# Side-chain recognition between a minibinder and a DsbD-family protein

The target is a thiol:disulfide interchange protein DsbD N-terminal domain-containing protein from Bacteroidota.

Target sequence: MSWGFQSTGIVLLMMLLAPSAWSQNHVSWSGQFDPTTQKIIITGVIDSTWHIYSPKTDAGLGPIALSIQLNEGKGAKKQGNARFSPEPEAYMDENFGGTVYIWEKEVTIYQKVKFPKTCKEIKVTINYMICDDTQCLPPIDVELDIPLNP

Starting minibinder, 79 residues: NEANLFPWKQDGDIVSLAIKVIIGDREDRVVVRYDLEADTVLGATIDDEESPYKDLAIELAIAQAREMVEMYKENKRRQ

Modelled complex:
Amino acid sequence: MSWGFQSTGIVLLMMLLAPSAWSQNHVSWSGQFDPTTQKIIITGVIDSTWHIYSPKTDAGLGPIALSIQLNEGKGAKKQGNARFSPEPEAYMDENFGGTVYIWEKEVTIYQKVKFPKTCKEIKVTINYMICDDTQCLPPIDVELDIPLNP
Amino acid sequence: NEANLFPWKQDGDIVSLAIKVIIGDREDRVVVRYDLEADTVLGATIDDEESPYKDLAIELAIAQAREMVEMYKENKRRQ
């Protein structure tokens, strides 16, 4: 149960100063709607040393690739496939036994959408897997609310 | 001792968690199978059955797998 930590006042102070940083999932997500193109634009800023996986990675290889889903029941629908920028970097990952395609630093998702006039926002669930050189976290869901008429 | 998740593979409700367990200078890989619906460990398999740390590595891997599953379920509840 206890991690066997020695009692230190300095450690307690440091924890109190950064509580919101401890809840982070290593990516800062934001999203907006572009009415000119009818696309939602989602940007993820990825913490240093971490990376996420592109759907260009073979699904059978193992990593769970970045994807988005729109909340059903609100009437908003995807139109066509999501597009991602920049092109992901390929590298050979011995832990998965093959070539993976990853993003470091930043990824942007473009998804054309269609929605009824009564829809004022789109709820998006972002699903991804994130790793650094030593470990991965379990798959993570992040929900964004994207206003359609800001 | 360290036990790090790497990777998480999922087929429906069944998850295979590969856990890298480091004891001293030795690294062992243990795959823990977990049923998310039943909320139970189905089994664990170590790559090197001859590991001098086999029993401990499996025990540590199962503990880590449970922790990772709890982290996963907590994230799902918050959405």

No experiment stands behind the structures or binding outcomes described here; all are computed predictions.

## The helix end and the first two strands

Round 1 applies N75M and K76E to the starting design, the initial baseline. Near the end of the binder's helix, N75 hydrogen-bonds to the backbone of target D141, and K76 forms a salt bridge with its side chain. The variant's predicted binding is far weaker than the baseline's, and it has no reliable position on the target. Methionine lacks the amide that makes the hydrogen bond, and glutamate would bring a negative charge toward an aspartate, so either mutation could be responsible.

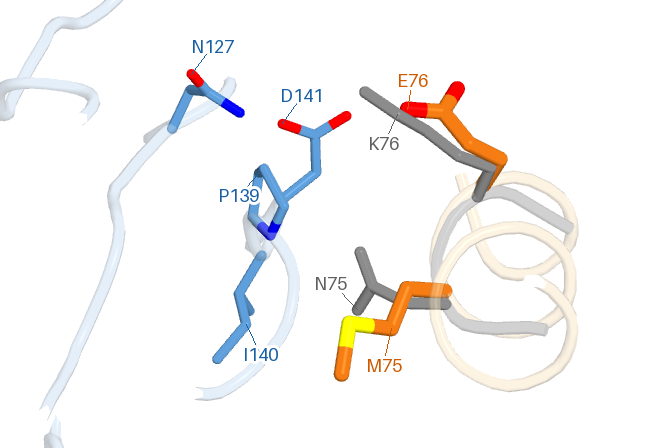
N75M and K76E are overlaid on the baseline pose near target P139, I140 and D141, with old side chains gray, new ones orange and target residues blue. Only one of the repeated predictions is pictured each time, with dashes for its possible hydrogen bonds; the text counts only contacts that most of the models share.

Round 2 combines L5S and N75F. Binder L5, in the first strand, shares a main-chain hydrogen bond with target C136, while binder N75 bonds to target D141. The pair sharply lowers predicted affinity, leaving the docking uncertain. Serine could still make the main-chain bond but offers much less nonpolar surface, and phenylalanine puts a bulky ring in place of a hydrogen-bonding group. Both changes may contribute.

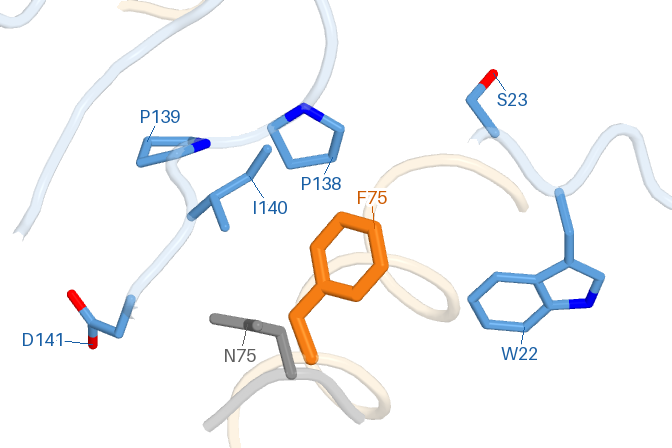
Binder N75F is shown with target W22, P139, I140 and D141.

Round 3 introduces W8S and K20H. Binder W8 rests against target P138 and P139, whereas K20, in the binder's second strand, only grazes target N95. Against the baseline, this variant is expected to lose heavily on binding. No dependable arrangement emerges. Aromatic faces fit well against proline rings, so removing the tryptophan is a plausible cause, although its effect cannot be separated from that of K20H.

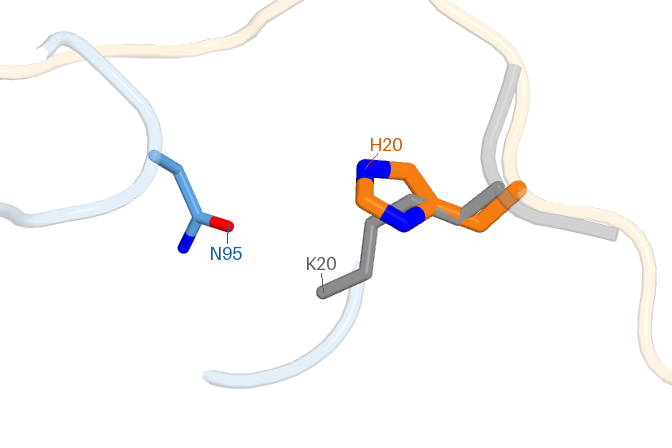
Binder K20H is overlaid on the baseline pose beside target N95.

In round 4, the binder is altered by F6M and N75T. Its F6 lies against target N95, F96 and C136, and its N75 reaches the backbone of target D141. The modelled grip is greatly loosened, and the new contacts cannot be assigned with confidence. Flexible methionine may be a poor substitute for a flat ring, and threonine may hold its polar group differently from asparagine.

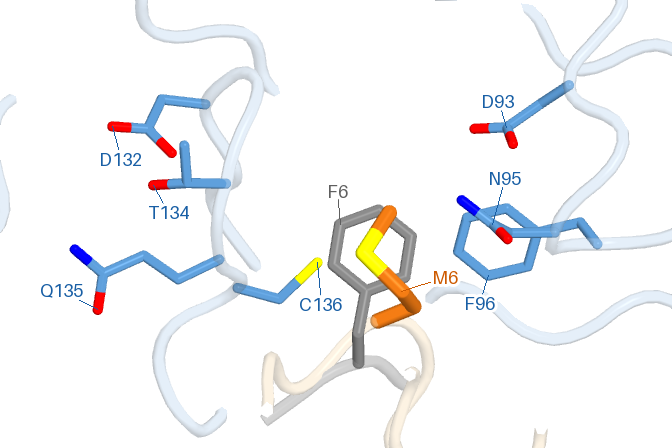
Binder F6M appears with target N95, F96, Q135 and C136.

Round 5 makes N4L and L5T, where binder N4 touches target Q135 and binder L5 pairs with the backbone of target C136. Predicted affinity is much diminished versus the baseline. T5 keeps the backbone bond, but L4 meets target T134 and the binder shifts. On its helix, Y72 loses contact with target P139, and N75 loses its bond to target D141. This suggests that changes in the strand can misalign the helix even when the local hydrogen bond survives.

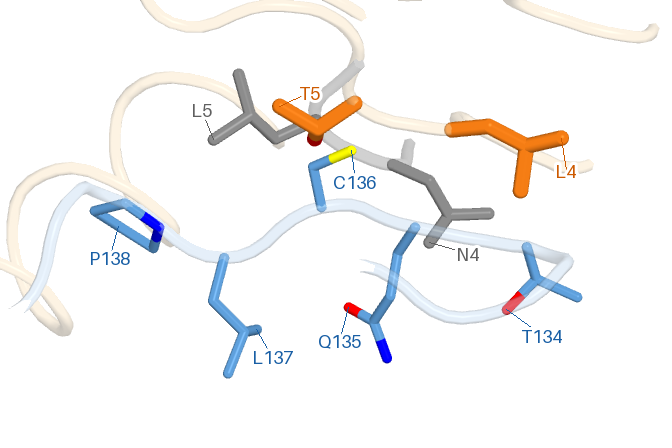
Binder N4L and L5T are shown along target T134 through P138.

Round 6 pairs F6T with N75Y, replacing the binder's ring against target N95, F96 and C136 and its amide bonded to target D141. This variant's computed binding is far weaker than the baseline's, with no convincing placement on the target. Threonine probably covers too little of the surface that phenylalanine occupies, and tyrosine would hold its hydroxyl well beyond the original amide.

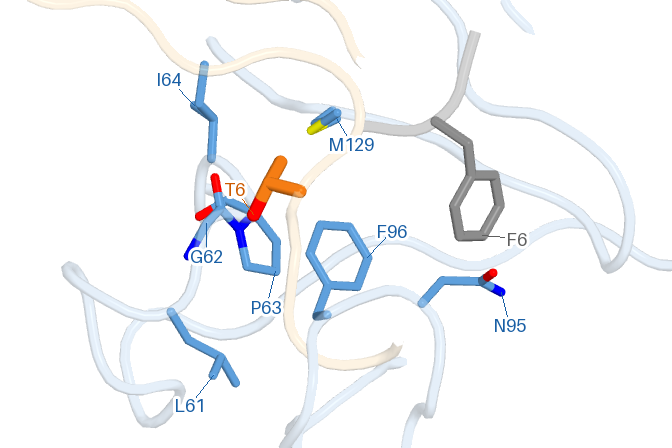
Binder F6T is overlaid on the baseline pose with target P63, I64, N95, F96 and M129.

Round 7 brings K9E and K20R. Binder K9 has no lasting target contact, and binder K20 only brushes target N95. Together the mutations lower predicted affinity by a wide margin, and the bound arrangement becomes uncertain. One reverses a charge and the other enlarges a charged group, but the sparse original contacts do not explain so large a loss.

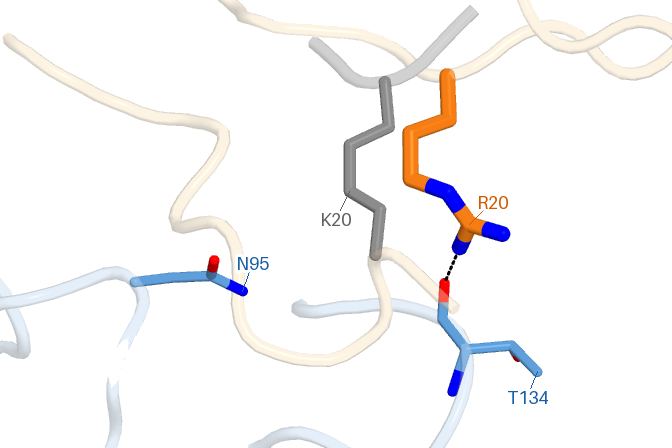
Binder K20R is shown with target N95 and T134.

Round 8 makes K76Y and Q79F. Both binder residues engage target D141: K76 through its salt bridge, and the terminal Q79 by resting against it and bonding to its backbone. The variant is predicted to lose badly to the baseline on binding. It finds no well-defined position, plausibly because two aromatic rings cannot supply the positive charge and amide that suit this aspartate. The starting design remains the baseline.

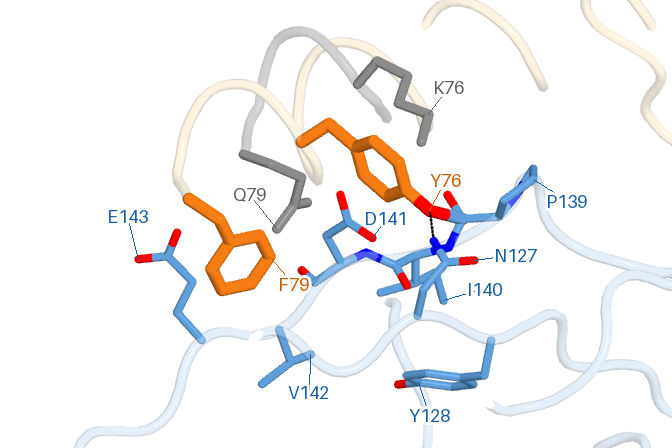
Binder K76Y and Q79F appear with target N127 and P139 through E143.

## The rim and the contacts around target D141

In round 9, the binder is altered by N4H and Q64N. Its N4 touches target Q135, while Q64, on its helix, has no persistent partner in the target. The predicted grip is tightened, and both mutations enter the baseline. H4 still touches target Q135, and N64 remains out of steady contact. The histidine ring may fit this edge better, but the contacts at these positions do not explain the gain or show which mutation supplies it.

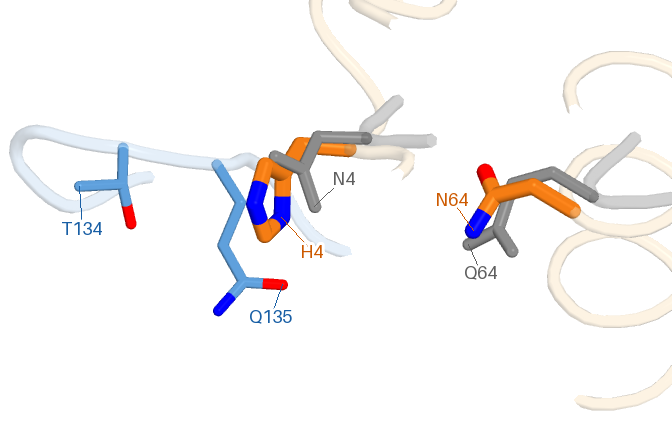
Binder N4H and Q64N are shown with target T134 and Q135.

Round 10 tries N75Q and K76Q. In the new baseline, binder N75 touches target I140 and bonds to the backbone of target D141, while binder K76 lies against D141 in a salt bridge. Computed affinity is diminished versus the baseline. Q75 keeps both of the asparagine's contacts, but Q76 hardly reaches the aspartate. The missing charge pair is therefore the likelier cause, though neither mutation is tested alone.

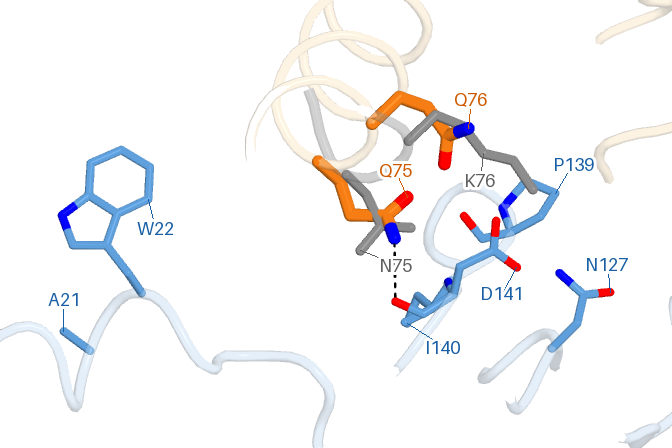
Binder N75Q and K76Q appear near target P139, I140 and D141.

Round 11 combines E74Y and N75S. Binder E74 makes no sustained target contact, and binder N75 meets target I140 and the D141 backbone. This variant's binding is predicted to be weaker than the baseline's. Y74 finds no steady partner, and S75 keeps the hydrogen bond but loses the contact with target I140. Serine may be too small to do both jobs, although an indirect effect of E74Y remains possible.

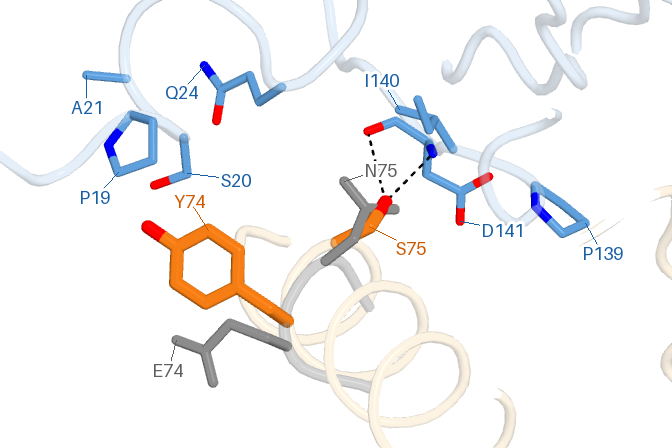
Binder N75S and E74Y are shown with target A21, Q24, I140 and D141.

Round 12 introduces K9R and Y72L. Binder K9 now lies against target G62, and binder Y72 covers target P138 and P139. The pair greatly lowers modelled affinity, and no trustworthy complex results. Leucine lacks the broad aromatic face that probably suits the prolines, while the larger head of arginine may fit poorly beside the target loop.

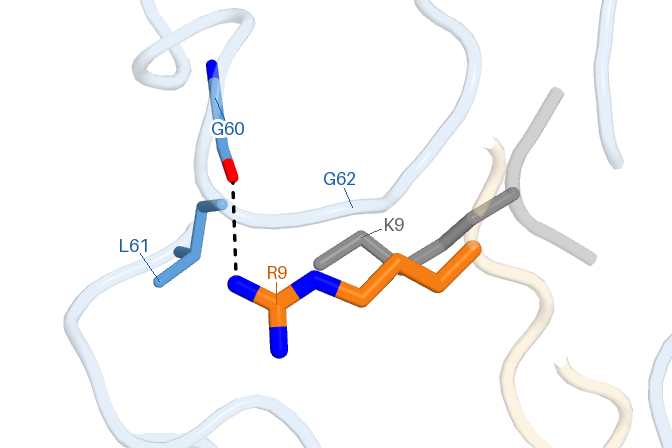
Binder K9R appears beside target G60, L61 and G62.

Round 13 makes K20L and R78T. In this baseline, binder K20 hydrogen-bonds to target N95, and binder R78 leans on target W22. The variant roughly ties on predicted binding and is not carried forward. Neither new side chain keeps a steady target contact. Binder N75 gains contact with target D141, while binder Q79 loses its hydrogen bond to that residue. The original contacts at 20 and 78 appear dispensable, or their loss is offset by the adjustment.

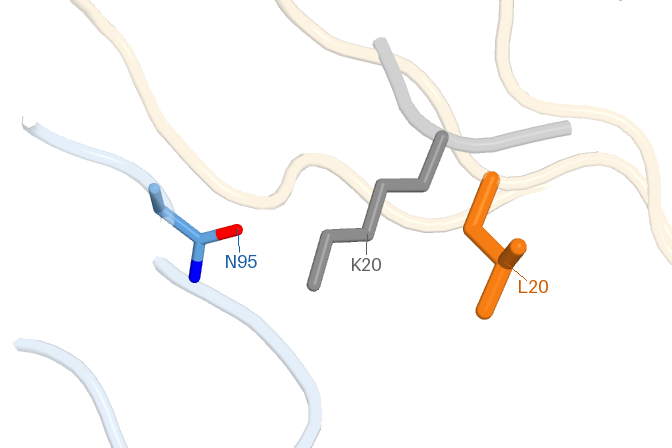
Binder K20L is shown with target N95.

## The aromatic contacts and their neighbours

In round 14, the binder is altered by L5Y and F6Y. Its L5 bonds to the backbone of target C136 and touches L137 and P138, while its F6 meets target N95 and D133 through C136. The predicted grip is severely loosened. Both tyrosines touch only target C136, and the main-chain hydrogen bond is gone. Two enlarged neighbours may keep the strand from seating closely against the target.

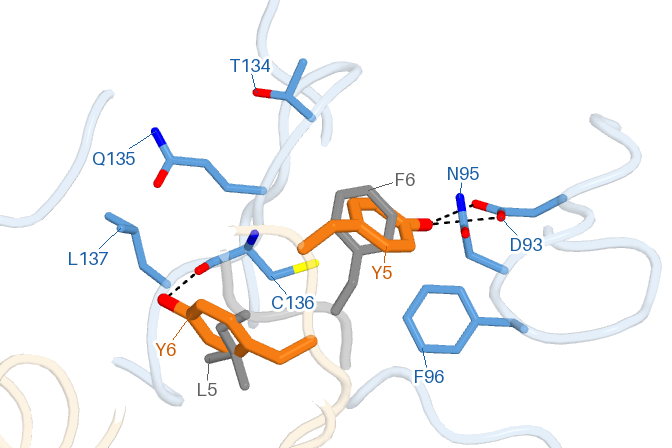
Binder L5Y and F6Y appear with target N95, F96 and T134 through L137.

Round 15 combines Y72F and K76G, changing the binder's ring over target P138 and P139 and its salt bridge to target D141. Expected affinity is greatly diminished versus the baseline. F72 still covers both prolines, but G76 makes no lasting contact, and binder N75 loses its bond to target D141. Glycine removes the charge and tends to fray helices, which could account for both losses. The missing tyrosine hydroxyl may also matter.

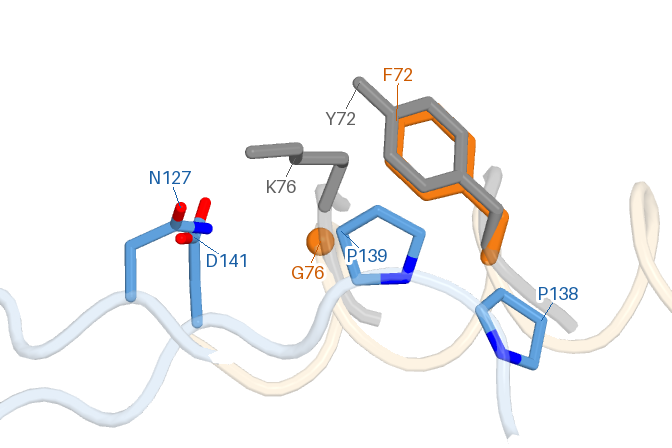
Binder Y72F and K76G are shown with target N127, P138, P139 and D141.

Round 16 pairs P7N with N75Q. Binder P7 rests against target F96, and binder N75 touches target I140 and bonds to the D141 backbone. This variant's predicted binding is far stronger than the baseline's, and both mutations are kept. N7 still touches target F96, while Q75 retains target I140 and bonds to the backbones of both P139 and D141. The strand adjusts too: binder H4 gains target T134, binder F6 trades target T134 and Q135 for F96, and binder K9 leaves target G62 for a backbone hydrogen bond with G60.

Glutamine's extra methylene may give the amide the reach for its added bond, and removing proline may free the strand to settle differently. N75Q also appears in the unsuccessful round 10 variant, so any benefit seems to depend on its surroundings, and neither mutation can take sole credit.

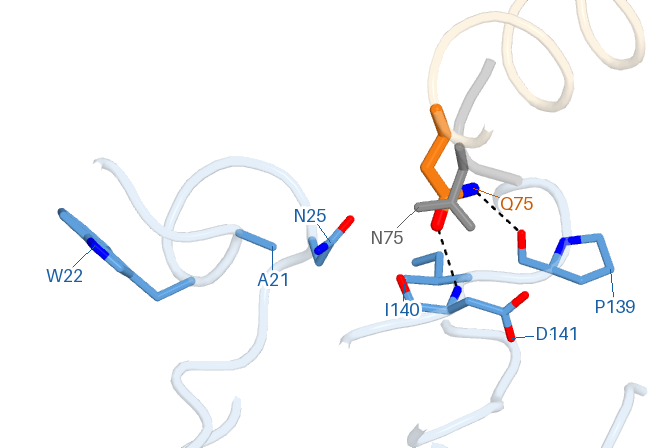
Binder N75Q appears with target W22, P139, I140 and D141.

Round 17 applies F6Y and W8Y to this new baseline. Binder F6 lies against target N95 and F96, and binder W8 against target M129, P138 and P139. The mutations lower predicted affinity and are not kept. Both tyrosines retain the same partners, but binder Q75 loses its bond to target P139. Altered ring size and polarity may change the seating enough to disturb the helix.

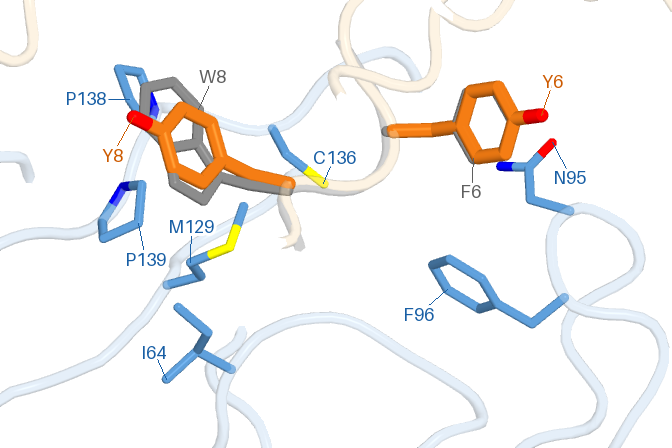
Binder F6Y and W8Y are shown with target N95, F96, M129, P138 and P139.

## The interface as a whole

The best design is the round 16 variant, carrying N4H, P7N, Q64N and N75Q. It is predicted to bind far better than the start, with a confidently modelled interface.

Final sequence: NEAHLFNWKQDGDIVSLAIKVIIGDREDRVVVRYDLEADTVLGATIDDEESPYKDLAIELAIANAREMVEMYKEQKRRQ

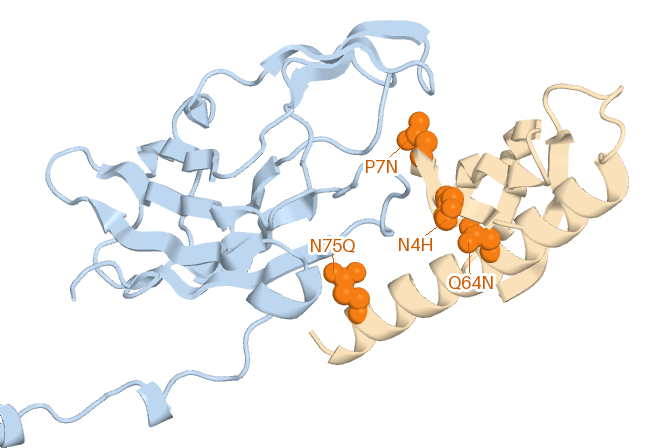
The final complex shows the target in pale blue and the binder in pale orange, with side chains that differ from the start as orange spheres.

The predictions favor a binder that surrounds target P138 and P139 with nonpolar and aromatic surface. Binder W8 and Y72 cover both prolines, and L5, M68 and M71 add to the contact with P138. Along the binder's first strand, the favored combination has histidine at 4 against target T134 and Q135, leucine at 5 with its backbone paired to target C136, and phenylalanine at 6 and asparagine at 7 against target F96. Lysine at 9 reaches the backbone of target G60, and both variants that replace it fare poorly.

Around target D141, the predictions favor polar side chains with enough reach: glutamine at binder position 75 for the P139 and D141 backbones, lysine at 76 for the salt bridge, and glutamine at 79 alongside. Binder K20 and R29 hydrogen-bond to target N95, though K20 appears replaceable.

The predictions disfavor variants that remove the positive charge at 76, put small, nonpolar or aromatic residues at 75, replace L5, or alter the rings at 6, 8 and 72, even conservatively. Because every round changes two residues, these preferences are inferred from pairs of mutations.